# A nanobody against glutamine cyclotransferase

A loop tryptophan of bacterial glutamine cyclotransferase, the target, lies between CDR1 and CDR3 of the nanobody binder examined here. All structures are computed, and each outcome reflects a prediction about the interface rather than a measured affinity.

Target sequence: MLMPSVASTQARPATAASTAARAPMAGVTVVARYPHDATAFTEGLIWHDGALYESVGREGQSDVRRVRLADGKVERRGTIPPAQFGEGLAAWRNELISLTWHDGIAHRWNAKTLKRHGQSRFVSEGWGLTSDGHALIQSDGTATLRFLDPMTLKVRRQVSVTLNGRPLDQINELEWVDGAILANVWHQPFLVRIDPASGRVTRIIDLRPLVAEIGARDPEAVANGIAYDAAKKRLFVTGKLWPTVFEIRLNDR

Starting binder: EVQLVESGGGLVQTGGSLRLSCTASGSISKLRMMGWYRQVPGTQYELVAGIFSSGRIFYEDSVKGRFTISRDNAKNTLYLQMNSLKPEDTGMYYCAGFRSKHVISSWGQGTQVTVSS

Residues are numbered sequentially along each chain, not by an antibody scheme. All mutations are in the binder.

## The CDR1 and CDR2 packing surfaces

Problem: Say we engineer Met33Tyr into the binder, where methionine rests against target Trp186 and His187. Is the prediction a gain, a loss, or no real change in binding?

Solution: No real change, so Met33 stays. Tyrosine meets the same two rings, and new hydrogen bonds from binder Arg32 to target Gln170 and the Gly141 backbone bring no evident benefit.

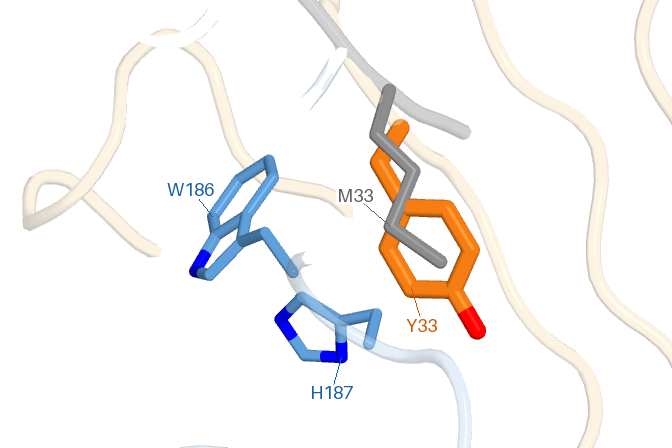
Met33Tyr beside target Trp186 and His187, with the old side chain gray, the new one orange and target residues blue. Each close-up shows one of several predicted models, with close polar atoms joined by dashes; the text follows the consensus of the predictions, so the two can differ.

Problem: Binder Phe58 lies against target Gln188 and Pro189. Is predicted binding enhanced by the Phe58Trp variant?

Solution: No, it is essentially unaltered, and the mutation is dropped. The larger ring also reaches target Phe190, but extra surface here seems to add little.

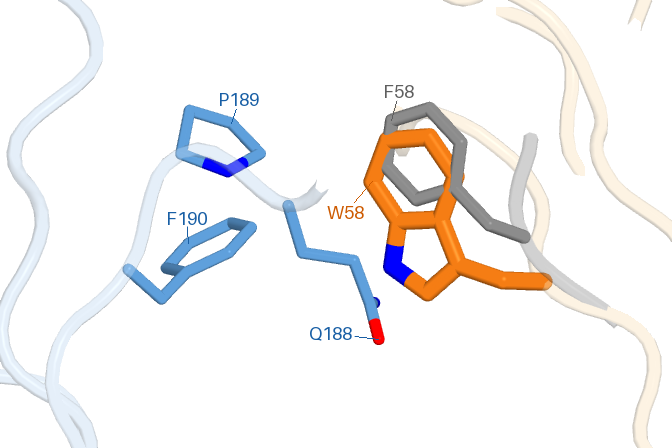
Phe58Trp with target Gln188, Pro189 and Phe190.

Problem: What happens to predicted affinity when Met33Ile replaces the methionine touching target Trp186 and His187?

Solution: It falls, and the starting design remains the running best. Isoleucine keeps both partners, so the contacts do not explain the loss. Branching next to the backbone, which methionine and tyrosine lack, may fit poorly.

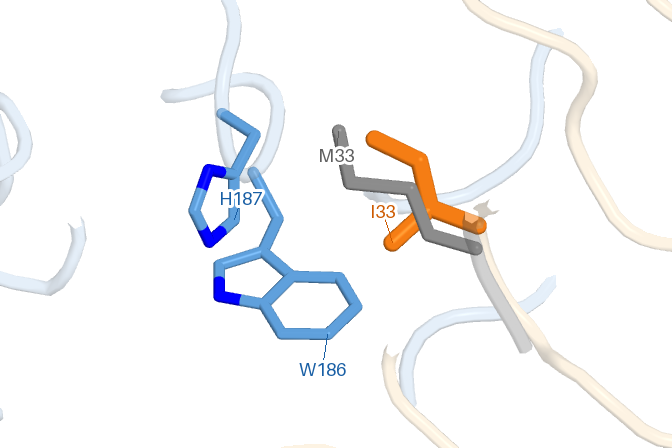
Met33Ile with target Trp186 and His187.

## CDR3 and its neighboring loops

Problem: Binder Arg32 forms a salt bridge with target Glu125 and touches Trp127, Gln170 and Trp186. Binder Phe52 meets target Gln170 and Gln188, binder Phe98 meets target Trp186 and His187, and binder Ser100 meets target Trp101. In what direction, if any, would Arg32Ser, Phe52Thr, Phe98Trp and Ser100Asn together move predicted binding?

Solution: Sharply downward, so none is kept. Ser32 loses the salt bridge and most of the packing, although Thr52 gains a hydrogen bond to target Asp169 and Trp98 one to target Glu220. Losing the arginine is a plausible cause, but this design does not isolate it.

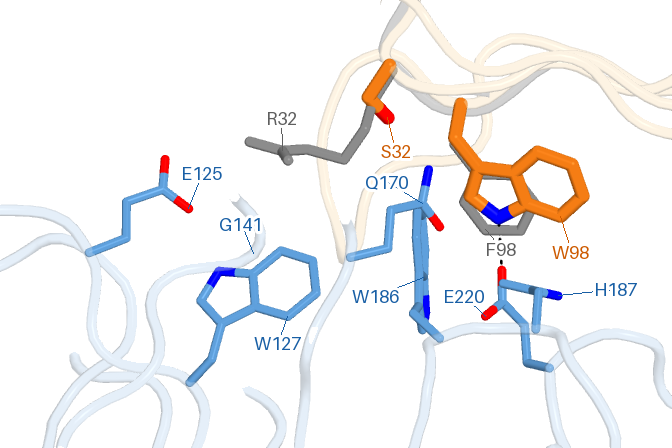
Phe98Trp and Arg32Ser with target Glu125, Trp127, Trp186, His187 and Glu220.

Problem: Binder Lys101 pairs with target Glu43 and Glu87, hydrogen-bonds to Asn172 and lies against Trp101, Trp127 and Trp186. Binder Val103 grazes target Trp101, while binder Phe52 and Phe98 sit as before. Is the nanobody predicted to bind better with Phe52Tyr, Phe98Trp, Lys101Arg and Val103Leu?

Solution: Yes, better, and this becomes the running best. Tyr52 hydrogen-bonds to target Gln188 and the Trp186 backbone, and Trp98 to target Glu220. Leu103 covers target Pro219 and Glu220, while Arg101 keeps the salt bridges. The added polar bonds and packing probably help, though no single mutation can take the credit.

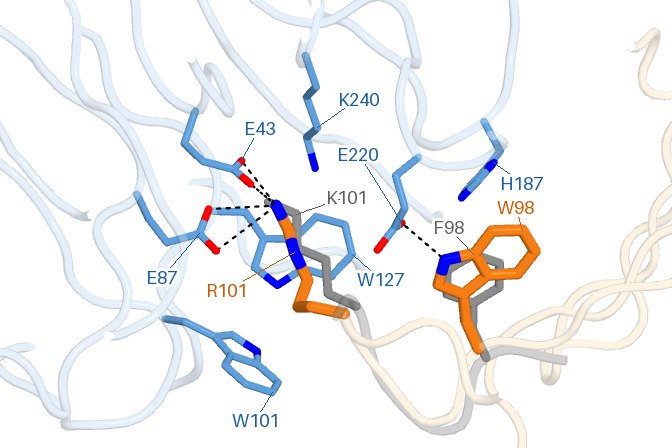
Lys101Arg and Phe98Trp with target Glu43, Glu87, Trp101, His187 and Glu220.

Problem: Say we engineer in Phe58Asn, Trp98Phe, Arg101Lys and Leu103Glu. Phe58 touches target Gln188 and Pro189, Arg101 pairs with target Glu43 and Glu87, and the other two meet target Pro219 and Glu220. Gain, loss, or no real change in modelled binding?

Solution: Loss, and the running best stands. Lys101 retains the salt bridges, but Asn58 only brushes target Gln188, Phe98 cannot hydrogen-bond to target Glu220, and Glu103 finds no lasting partner. That same target glutamate may repel the new acid.

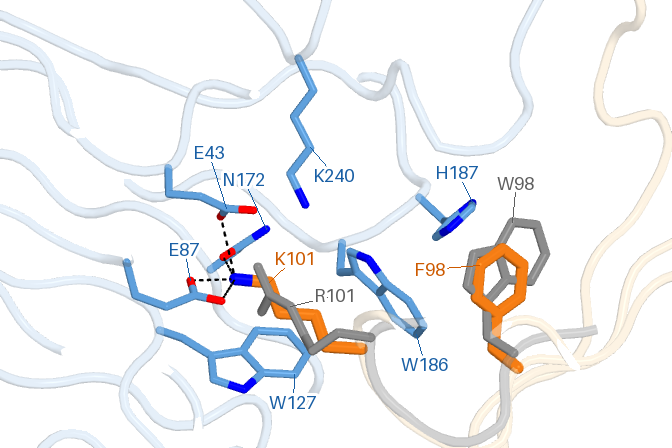
Arg101Lys and Trp98Phe with target Glu43, Glu87, Asn172, Trp186 and His187.

## The CDR2 edge

Problem: Binder Arg56 leans on target Leu168 and holds Asp169 through a salt bridge and a hydrogen bond to its backbone. Is computed binding enhanced by the Arg56Glu variant?

Solution: No, it is greatly diminished, so arginine stays. Glu56 keeps the backbone bond but loses the salt bridge, and binder Arg32 loses its bridge to target Glu125 too. Placing a negative charge beside an aspartate is the likely trouble.

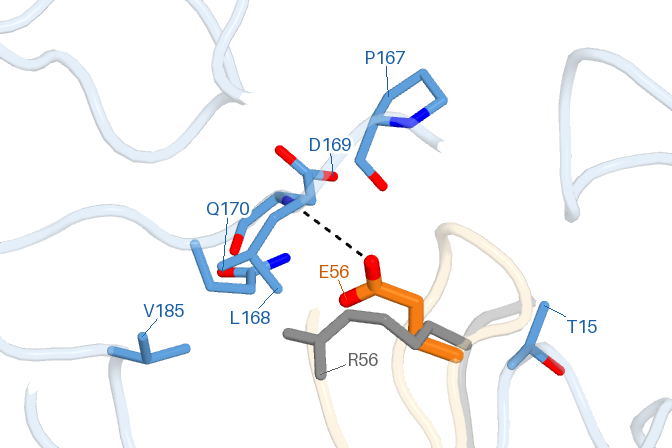
Arg56Glu with target Pro167, Leu168, Asp169 and Gln170.

Problem: What happens to expected affinity when Phe58Ile removes the ring resting on target Gln188 and Pro189?

Solution: It rises, and Ile58 joins the running best. Isoleucine touches only target Gln188, which now also takes a hydrogen bond from binder Arg56. A compact hydrophobic side chain may leave room for that bond where phenylalanine and tryptophan do not.

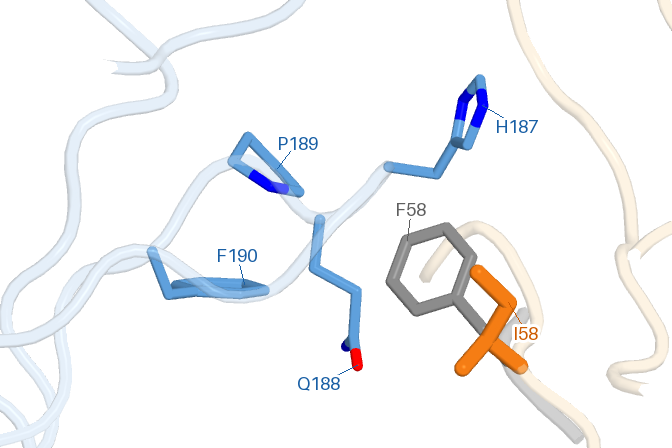
Phe58Ile with target His187, Gln188, Pro189 and Phe190.

## The acidic pocket around CDR3

Problem: Binder Tyr52 bonds to the target Trp186 backbone, and binder Ile57 has no stable partner. Binder Arg101 pairs with target Glu43 and Glu87, while binder His102 rests on target Phe85 and Trp101. Which way, if any, would Tyr52Ile, Ile57Thr, Arg101Val and His102Thr move predicted binding?

Solution: Far downward, and the design is discarded. Ile52 loses the backbone bond, Val101 keeps aromatic neighbors but no salt bridges, and Thr102 hardly reaches the target. Any of these losses could contribute.

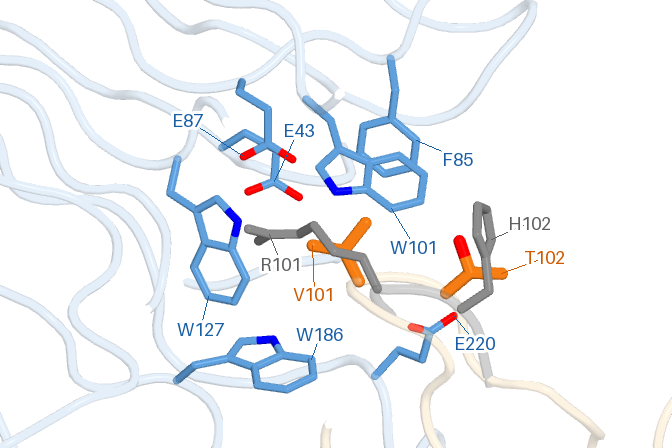
Arg101Val and His102Thr with target Glu43, Phe85, Glu87 and Trp101.

Problem: Besides its salt bridges, binder Arg101 hydrogen-bonds to target Asn172 and lies along Trp101 and Trp127. Is the nanobody expected to bind better with Arg101Val alone?

Solution: No, much worse, so Arg101 remains. Valine touches target Phe85 and Trp101 but leaves the glutamates unpaired, and binder Trp98 loses its bond to target Glu220. This mutation is enough for a large loss, suggesting that the pocket needs a long, positive side chain despite target Lys240 nearby.

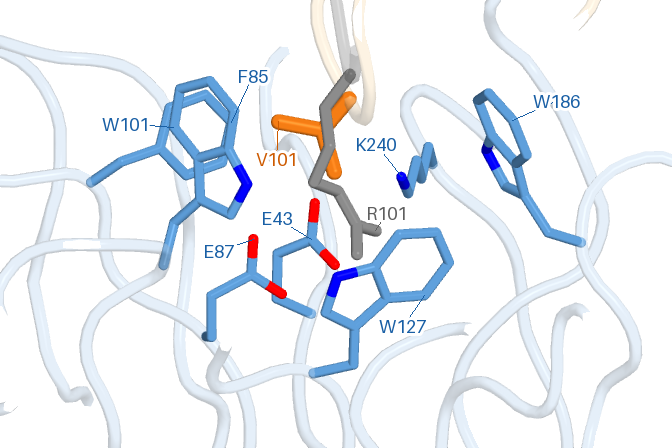
Arg101Val with target Glu43, Phe85, Glu87, Trp101, Trp127 and Lys240.

## Across CDR2 and CDR3

Problem: Binder Arg56 bonds to target Asp169 and Gln188, and binder Ile58 touches that glutamine, while binder Ile57 and Tyr59 make little or no contact. Say we engineer in Arg56Trp, Ile57Leu, Ile58Ala and Tyr59Glu. Gain, loss, or no real change in predicted binding?

Solution: Loss, so none carries forward. The binder shifts, with Trp56 settling on target Leu163, Arg166 and Leu168 and bonding to the Pro167 backbone. This apparently fails to offset the thinner contact at Ala58 and the lost salt bridges to target Asp169 and Glu125.

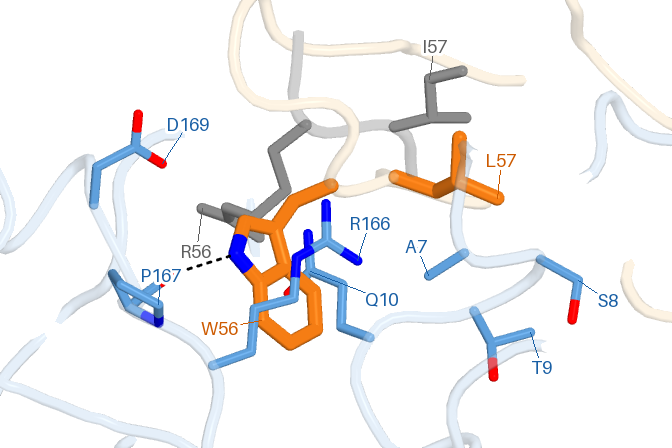
Arg56Trp and Ile57Leu with target Arg166, Pro167 and Asp169.

Problem: Binder Ser100 sits against target Trp101. Is modelled binding enhanced by the Ser100Gly variant?

Solution: Yes, enhanced, and Gly100 enters the running best. Glycine only skims target Trp101 and Trp186, but binder Arg101 now reaches target Phe85. Less bulk or a freer backbone may let the loop seat its arginine better.

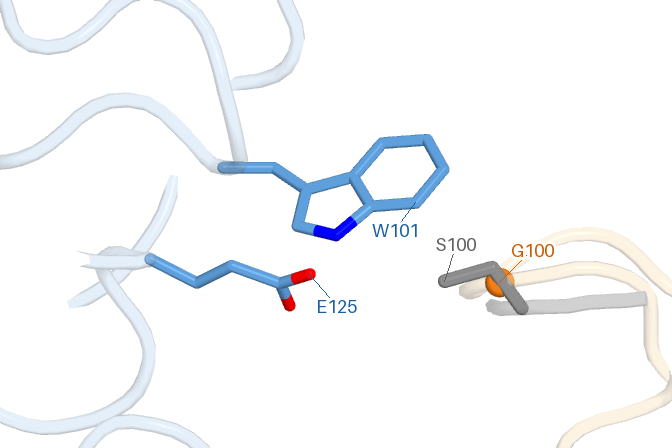
Ser100Gly with target Trp101 and Glu125.

Problem: Binder Arg101 now contacts target Glu43, Glu87, Phe85, Trp101, Trp127 and Asn172. What happens to predicted affinity when Arg101Lys is introduced?

Solution: It holds steady, and arginine is retained. Lysine gives up target Phe85 and Asn172 but preserves the salt bridges and tryptophan packing. Charge and reach seem to matter more than the shape of the charged tip.

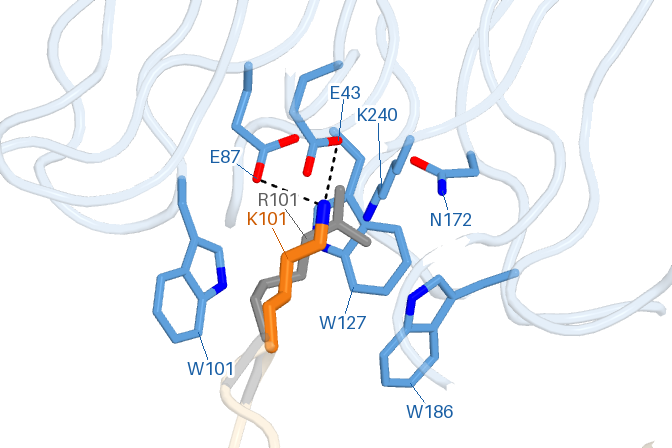
Arg101Lys with target Glu43, Glu87, Trp101, Trp127 and Asn172.

Problem: Binder Tyr52, Arg56 and Trp98 hydrogen-bond to target Trp186, Asp169 and Glu220, respectively, while binder Gly55 has no consistent contact. In what direction, if any, would Tyr52Gln, Gly55Met, Arg56Leu and Trp98Glu move computed binding?

Solution: Steeply downward, leaving the running best unchanged. The binder can no longer be placed reliably on the target, so its new contacts are unknown. Removing anchors from both loops at once may be responsible.

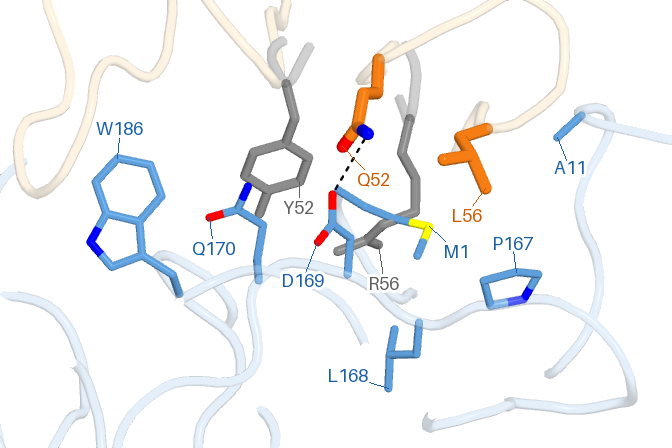
Arg56Leu and Tyr52Gln with target Leu168, Asp169, Gln170 and Trp186.

## The whole interface

The best design overall carries Phe52Tyr, Phe58Ile, Phe98Trp, Ser100Gly, Lys101Arg and Val103Leu. Its interface is modelled with confidence, and it is predicted to bind far better than the starting design.

Final binder: EVQLVESGGGLVQTGGSLRLSCTASGSISKLRMMGWYRQVPGTQYELVAGIYSSGRIIYEDSVKGRFTISRDNAKNTLYLQMNSLKPEDTGMYYCAGWRGRHLISSWGQGTQVTVSS

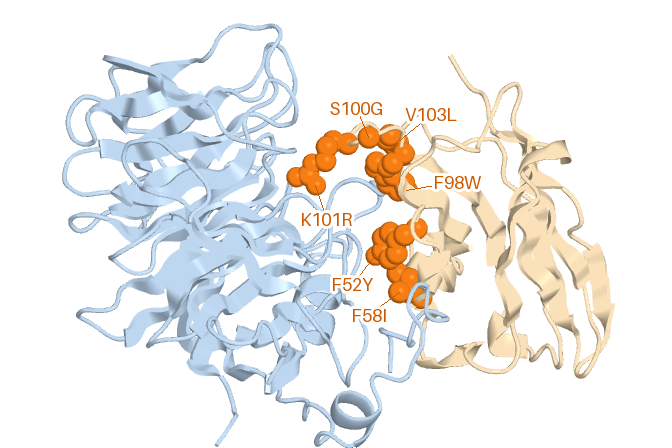
The final complex, with the target pale blue, the binder pale orange and side chains that differ from the start as orange spheres.

The predictions favor two positive anchors on the binder: arginine or lysine at 101 for target Glu43 and Glu87, and arginine at 56 for target Asp169. They also favor isoleucine at 58, glycine at 100, and methionine or tyrosine at 33.

Support for binder Arg32, Tyr52, Trp98 and Leu103 comes only from combined mutations. Together these residues pair with target Glu125 and supply packing and hydrogen bonds around target Trp186, Pro219 and Glu220.

The predictions argue against an acid at binder position 56, a short uncharged side chain at 101 and isoleucine at 33. Extra bulk at 33 or 58 adds contacts without improving predicted binding.